The target is MfpA, a pentapeptide repeat protein from Pedobacter sp.

Target sequence: MNSNYVADKSFEKTDFRTIGLPSGEYEACRFTDCDFSECDFSNFSFTDCEFVDSNLSLVKLIYTGFRDVRFTCCKMMGLHFDQCNDFGLSFSFDKCVLDQSVFFRKKLKKIIFKNCQLK

Starting nanobody, numbered sequentially along the chain: QVQLQESGGGLVQPGGSLRLSCAASGSISSLGAMGWYRQPPGKQREWVATIFSNGVIFYADSVKGRFAISRDNAKNTVYLQMNDLKPEDTAVYYCNASRRDDGSWGQGTQVTVSS

This is the structural model for those sequences.
């Protein structure tokens, strides 16, 4: 199993389109001004993480865990949040572009969006 | 813009070692990530290892335990120590510097593992 565990780290100004973020568990990590567009987060776990000023458009989210994750000023177009691992799912969005993204049908009313663009 | 130059490649017998260097024309302390890729004969370029400015290191499964990436910010250089080399490690090795708006690649250095 090639699972990595990364805790309490900040990643800044990194273009992950070329190298990808390695698969694993990320706890209390902050990603600022990073480009993850079209990356594959399948089976990743993020707990108590924050994404700021980052591009996550078209990232694959198959069975991706999000627990206490915050997205601020992120470009998040075309994401399939309905494919996430729903165990303990907790996230929020502030000032994000979420066009063409899909959410859990029954949980849509419980997700908090502040100053976001949705189509 | 950071310019990169790889060195340290060569011909080595199986089980041998080589140390690759990637010298940068400017400071690497502000770069988000630096890494190594390789292109085996007739194959696509594949990822080998990445070292992040925050000290986090990742390796491809095929090289874990045999290769070690490191950086020396004072010399603006990233290294790849390659031990227990195998014929399948034969490739052109490329250095990459990642930052949001200015990703850079080196010229490549040939590593040949042959008896």
């Amino acid at each position: 199993m090639n699972s990595n565990y990364v805790a309490d780290k900040s990643f800044e100004k990194t273009d992950f389109r070329t190298i990808g973020l390695p698969s694993g568990e990320y706890e209390a990590c902050r990603f600022t001004d990073c480009d993850f567009s079209e990356c594959d987060f399948s089976n990743f776990s993020f707990t108590d993480c924050e994404f700021v000023d980052s591009n996550l458009s078209l990232v694959k989210l198959i069975y991706t865990g999000f627990r206490d994750v915050r997205f601020t000023c992120c470009k998040m177009m075309g994401l399939h949040f309905d494919q996430c691992n729903d165990f303990g799912l907790s996230f929020s969005f502030d000032k994000c572009v979420l066009d063409q993204s899909v959410f859990f049908r029954k949980k849509l009313k419980k997700i908090i969006f502040k100053n976001c663009q949705l189509k | 813009q950071v310019q990169l130059q790889e060195s340290g490649g060569g011909l080595v017998q199986p089980g041998g070692s080589l140390r690759l260097s990637c010298a940068a024309s400017g400071s690497i302390s502000s770069l988000g990530a630096m890494g190594w890729y390789r292109q085996p004969p007739g194959k696509q370029r594949e990822w080998v290892a990445t070292i992040f400015s925050n000290g986090v290191i990742f390796y491809a499964d095929s090289v874990k335990g045999r290769f070690a990436i490191s950086r020396d910010n004072a010399k603006n250089t990233v290294y790849l120590q390659m031990n227990d080399l195998k014929p399948e490690d034969t490739a052109v090795y490329y250095c990459n510097a990642s930052r949001r708006d200015d990703g850079s690649w080196g010229q490549g250095t040939q590593v040949t593992v042959s008896s």

All structures and changes in binding described here are predicted, not measured.

What happens on changing the binder's alanine 33 to arginine? In CDR1, Ala33 just grazes the target's Thr14 and Ile19.

Result: The edit is predicted to be strongly deleterious. No reliable binding pose emerges, perhaps because a long, charged side chain cannot fit beside hydrophobic Ile19.

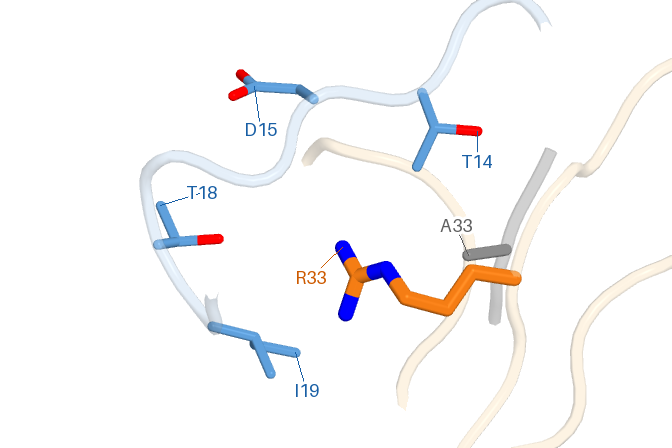
Alanine 33 (gray, old) to arginine (orange, new), with target Thr14, Asp15, Thr18 and Ile19 (blue). Only one of the repeated predictions is pictured each time, with dashes for its possible hydrogen bonds; a bond that most other predictions lack is treated as absent in the text.

What about phenylalanine 52 to tyrosine? This CDR2 ring rests against the target's Phe11, Phe16 and Ile19.

Result: The variant is computed to be highly unfavorable, and its placement is uncertain. Burying a hydroxyl among these nonpolar residues is probably costly.

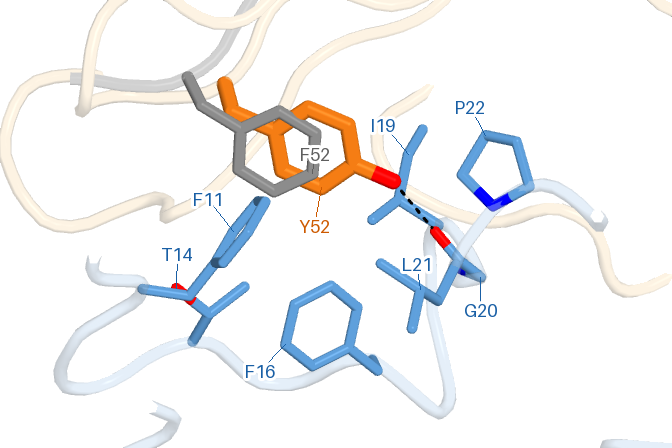
Phenylalanine 52 to tyrosine, with target residues including Phe11, Phe16 and Ile19.

How does alanine 33 to valine fare, at that light contact with target Thr14 and Ile19?

Result: It is predicted to be deleterious, though less so than arginine. The pose is again unreliable, suggesting that even modest, uncharged branching fits poorly.

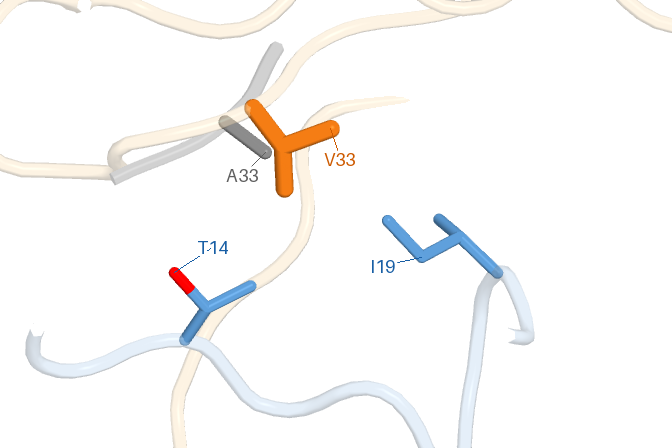
Alanine 33 to valine, beside target Thr14 and Ile19.

What comes of combining glycine 32 to alanine, valine 56 to proline and serine 98 to phenylalanine? Gly32 (CDR1) brushes target Glu12 and Thr14, Val56 (CDR2) lies against target Lys9 and Phe11, and Ser98 (CDR3) hydrogen-bonds to the target's Asp15 backbone.

Result: The combination is computed to be very unfavorable, with no dependable pose. Crowding, backbone strain or a lost hydrogen bond could each contribute.

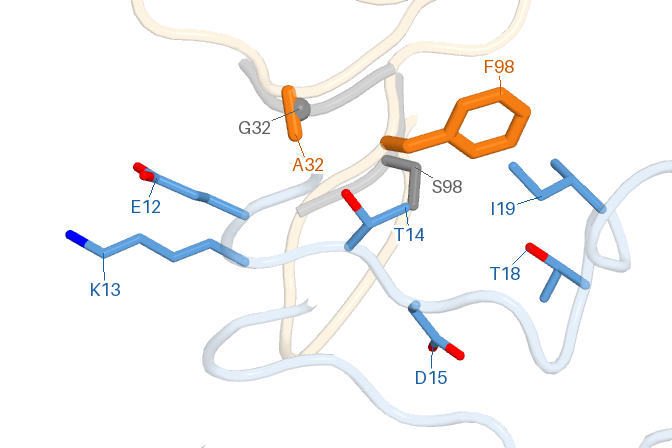
Serine 98 to phenylalanine and glycine 32 to alanine, with target residues including Glu12, Thr14 and Asp15.

What does serine 98 to threonine do, where the binder hydrogen-bonds to the target's Asp15 backbone?

Result: The edit is predicted to be neutral and is not kept. Thr98 only skims target Thr14, Asp15 and Ile19, while binder Asn54 gains packing against target Ser10, possibly offsetting the lost bond.

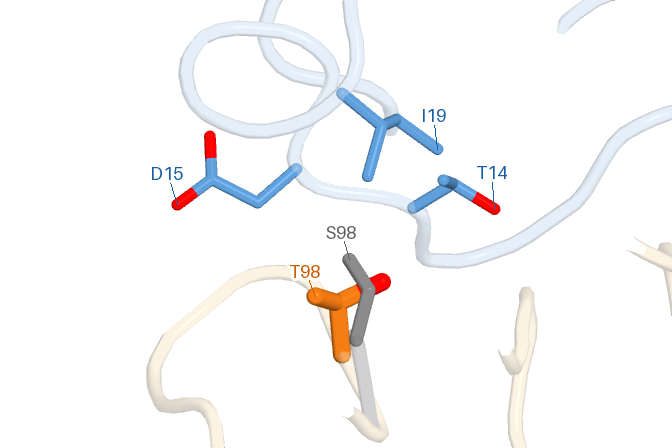
Serine 98 to threonine, with target Thr14, Asp15 and Ile19.

How do alanine 33 to tryptophan, asparagine 54 to glycine and arginine 100 to valine work together? Ala33 grazes target Thr14 and Ile19, and Asn54 (CDR2) hydrogen-bonds to the target's Ser10 backbone. Arg100 (CDR3) pairs backbones with target Lys13 and forms a salt bridge with target Asp33.

Result: This variant is predicted to be severely deleterious and cannot be placed reliably. Bulk at position 33 is a plausible cause, but two polar side chains disappear as well.

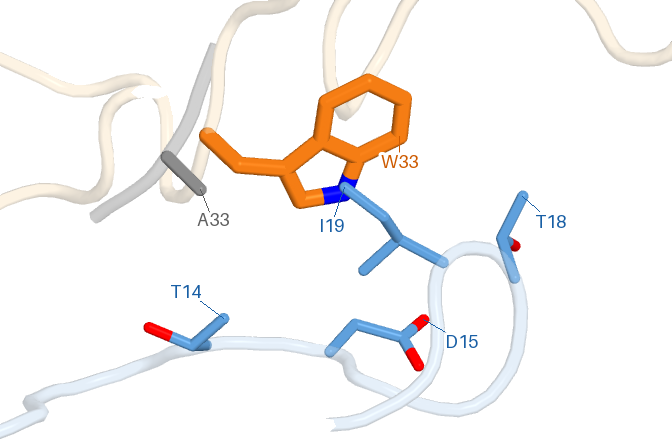
Alanine 33 to tryptophan, with target Thr14, Asp15, Thr18 and Ile19.

What follows from phenylalanine 52 to serine, replacing the ring that meets target Phe11, Phe16 and Ile19?

Result: The change is computed to be highly unfavorable. No clear pose emerges, and small, polar serine probably leaves the hydrophobic patch uncovered.

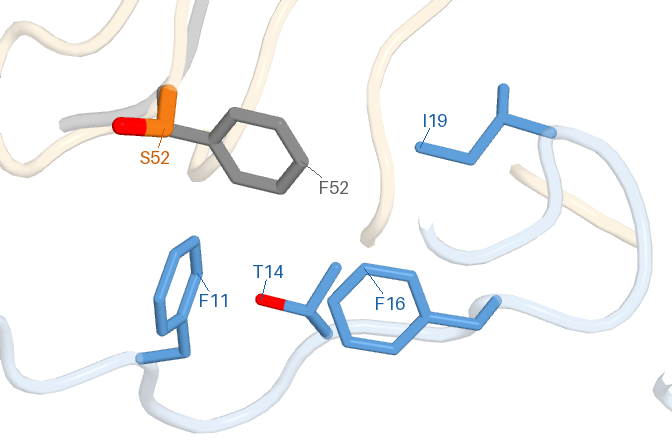
Phenylalanine 52 to serine, overlaid on the parent's pose, with target Phe11, Thr14, Phe16 and Ile19.

And valine 56 to lysine, where the binder leans on target Lys9 and Phe11?

Result: Lysine is predicted to be strongly deleterious, leaving the pose uncertain. It may spoil compact nonpolar packing while bringing a positive charge near Lys9.

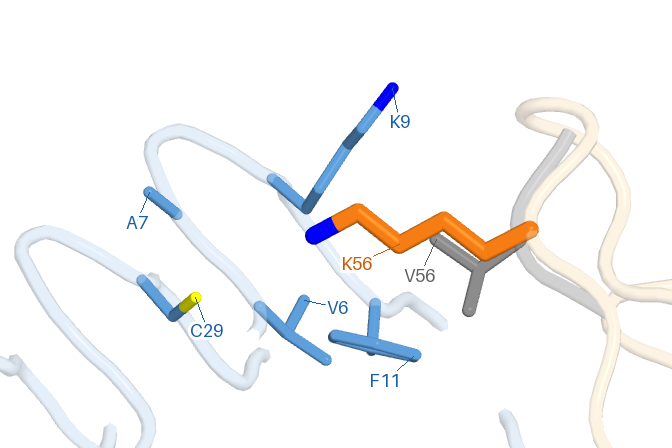
Valine 56 to lysine, overlaid on the parent's pose, with target residues including Lys9 and Phe11.

What if phenylalanine 52 to valine joins asparagine 54 to glutamine and arginine 100 to tryptophan? The original residues contact, respectively, the target's hydrophobic patch, its Ser10 backbone, and its Lys13 and Asp33.

Result: Together they are computed to be very unfavorable, without a trustworthy pose. Losing the Phe52 ring may matter, although no edit is isolated.

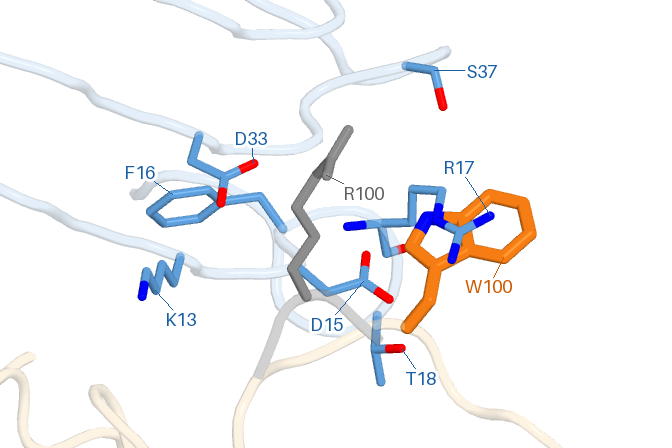
Arginine 100 to tryptophan, overlaid on the parent's pose, with target residues including Lys13, Asp15 and Asp33.

How about alanine 33 to leucine, phenylalanine 52 to methionine and serine 98 to isoleucine? Ala33 borders target Ile19, Phe52 covers the hydrophobic patch, and Ser98 bonds to the target's Asp15 backbone.

Result: The set is predicted to be deleterious. Its pose is unresolved, suggesting that hydrophobicity cannot substitute for shape.

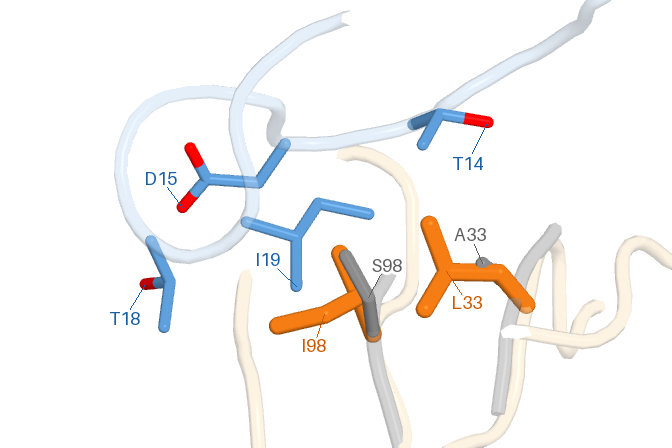
Serine 98 to isoleucine and alanine 33 to leucine, overlaid on the parent's pose, with target Thr14, Asp15, Thr18 and Ile19.

What does alanine 33 to proline do to the glancing contact with target Thr14 and Ile19?

Result: Proline is predicted to be neutral and is not adopted. Its compact ring settles against Thr14, and binder Ser98 gains a backbone-to-backbone hydrogen bond with target Asp15. Binder Arg99 comes close to target Lys13, so repulsion may cancel these gains.

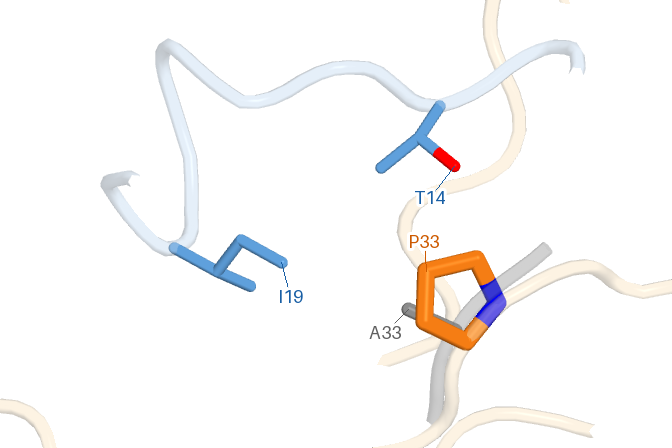
Alanine 33 to proline, beside target Thr14 and Ile19.

What about arginine 100 to aspartate? Arg100 holds the target's Lys13 backbone and Asp33 side chain.

Result: The charge reversal is computed to be unfavorable. Asp100 makes no lasting target contact, plausibly because Asp33 repels it.

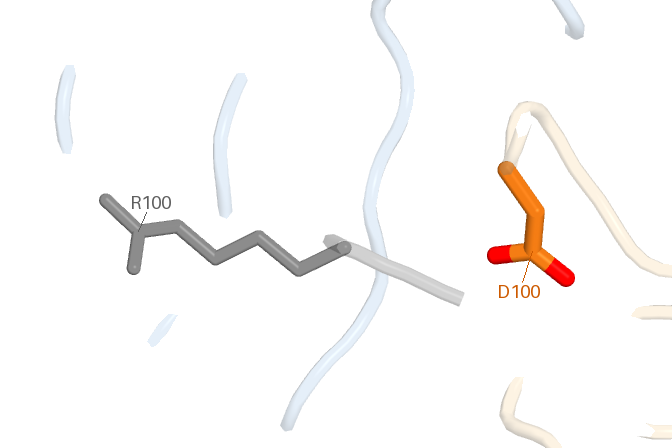
Arginine 100 to aspartate, with the parent overlaid on the new pose and no target residue near enough to draw.

What happens with leucine 31 to isoleucine in CDR1, plus aspartate 102 to serine and glycine 103 to serine in CDR3? None of the original residues touches the target consistently.

Result: The variant is predicted to be beneficial and becomes the parent sequence. Ser103 hydrogen-bonds to target Thr18, Ser102 brushes target Asp15, and Ile31 makes no stable contact. Binder Asn54 also gains packing against target Ser10, and binder Arg99 pairs backbones with Asp15. New hydrogen bonds and less negative charge near Asp15 may help, but no single edit can take the credit.

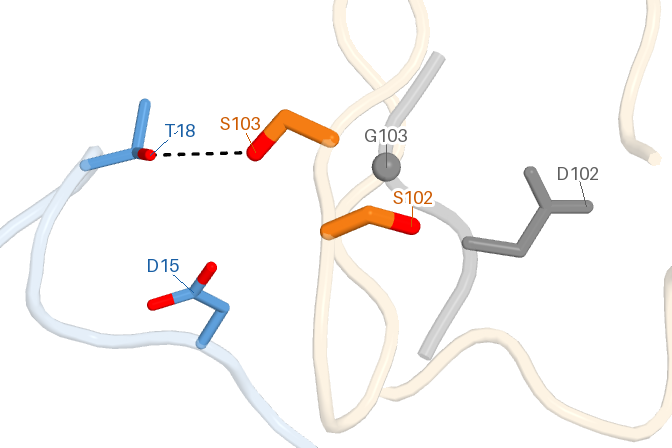
Glycine 103 to serine and aspartate 102 to serine, with target Asp15 and Thr18.

How does this parent respond to valine 56 to proline, arginine 100 to tyrosine and serine 103 to alanine? Val56 meets target Lys9 and Phe11, Arg100 engages target Lys13 and Asp33, and Ser103 bonds to target Thr18.

Result: These edits are computed to be highly unfavorable, giving no reliable pose. Both variants containing Pro56 fare badly, though neither separates it from the other edits.

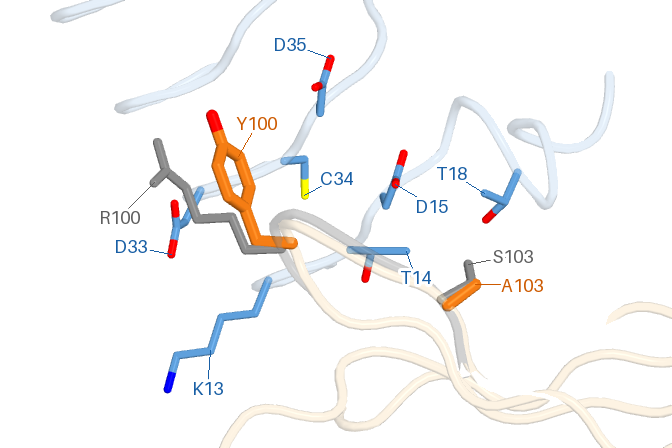
Arginine 100 to tyrosine and serine 103 to alanine, with target residues including Lys13, Thr18 and Asp33.

What does serine 53 to alanine change? This CDR2 serine has no persistent target contact.

Result: The edit is predicted to be neutral, and the parent sequence stays. Ala53 is similarly unengaged, which may explain the tolerance, although the binder's framework Trp105 gains packing against target Thr18.

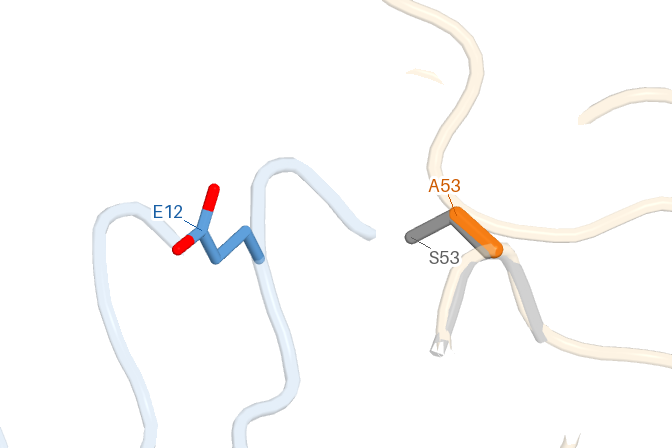
Serine 53 to alanine, with target Glu12.

How does aspartate 101 to serine fare? In CDR3, Asp101 lightly touches target Asp15 and Arg17.

Result: Serine is computed to be favorable and joins the parent sequence. The backbones of binder Ser101 and Ser102 now hydrogen-bond to Arg17 and Asp15, respectively. Packing is lost between binder Ser98 and target Ile19, and between binder Arg100 and target Lys13. Removing a negative charge near Asp15 probably lets the loop settle better overall.

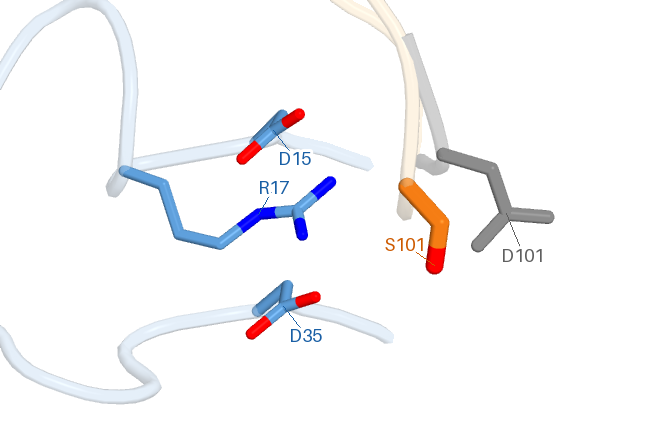
Aspartate 101 to serine, with target Asp15, Arg17 and Asp35.

What about valine 56 to threonine, at the contact with target Lys9 and Phe11?

Result: The edit is predicted to be strongly deleterious, with no dependable pose. Threonine is shaped like valine but swaps a methyl for a hydroxyl, suggesting that this contact needs a nonpolar surface.

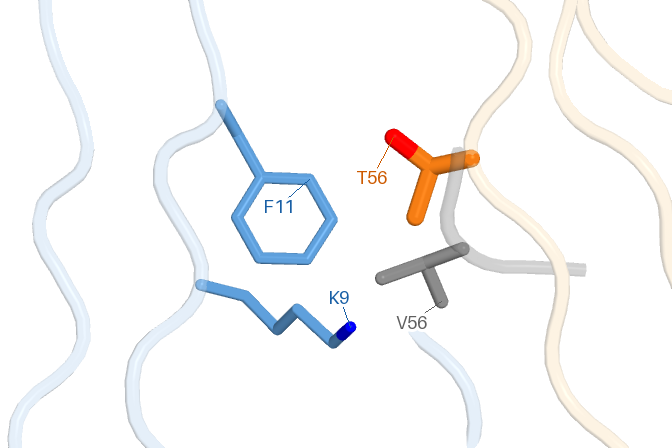
Valine 56 to threonine, beside target Lys9 and Phe11.

What comes of arginine 100 to serine? In this parent, Arg100 pairs backbones with target Lys13, packs and forms a salt bridge with target Asp33, and hydrogen-bonds to the target's Asp53 backbone.

Result: The variant is predicted to be beneficial and is kept. Ser100 retains the Lys13 bond and Asp33 packing, and hydrogen-bonds to both the backbone and side chain of Asp33. Binder Ser101 gains a bond to target Asp35. These close polar contacts apparently outweigh the lost salt bridge and Asp53 bond.

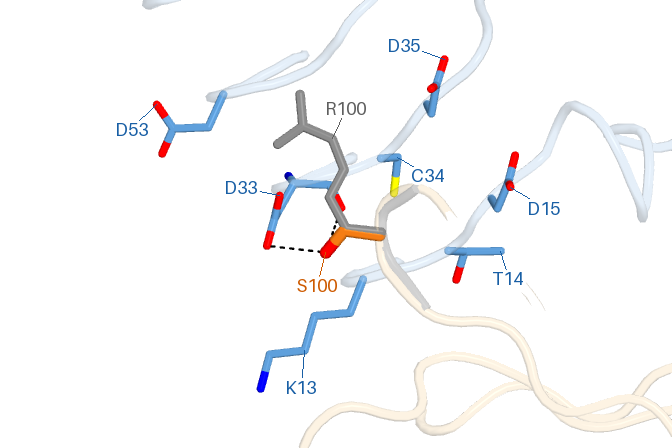
Arginine 100 to serine, with target residues including Lys13, Asp33, Asp35 and Asp53.

The best design carries Ile31 and serines at positions 100 through 103, and is predicted to bind far better than the starting nanobody.

Final sequence: QVQLQESGGGLVQPGGSLRLSCAASGSISSIGAMGWYRQPPGKQREWVATIFSNGVIFYADSVKGRFAISRDNAKNTVYLQMNDLKPEDTAVYYCNASRSSSSSWGQGTQVTVSS

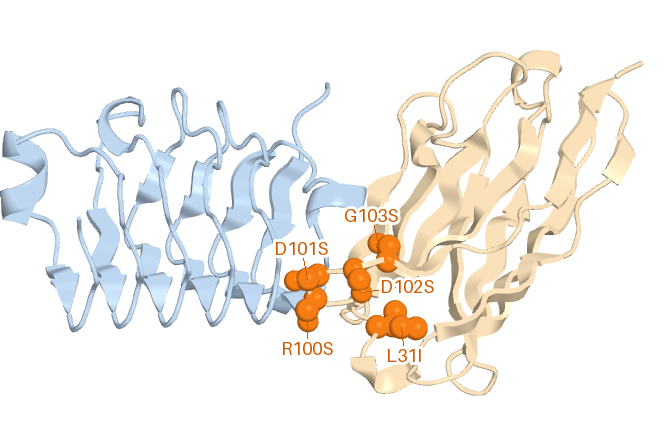
The final complex, with the target pale blue, the binder pale orange and side chains that differ from the start as orange spheres.

The predictions favor a binder whose CDR2 supplies well-fitted nonpolar surfaces: Phe52 against target Phe11, Phe16 and Ile19, and Val56 against target Lys9 and Phe11. Even one hydroxyl is poorly tolerated at either position. Binder Asn54 bonds to the target's Ser10 backbone, while binder Phe58, never varied, covers target Asn4, Val6 and Pro22. Binder position 33 suits compact alanine or proline, with branched or long side chains best avoided.

In CDR3, the predictions favor small, uncharged polar residues. Serines at 98 and 100 through 102, together with the Arg99 backbone, hydrogen-bond along target Lys13, Asp15, Arg17, Asp33 and Asp35. Aspartate at binder position 100 or 101 is disfavored beside this acidic surface, and bulky hydrophobic residues at 98 or 100 look risky, although they appear only in combination with other edits.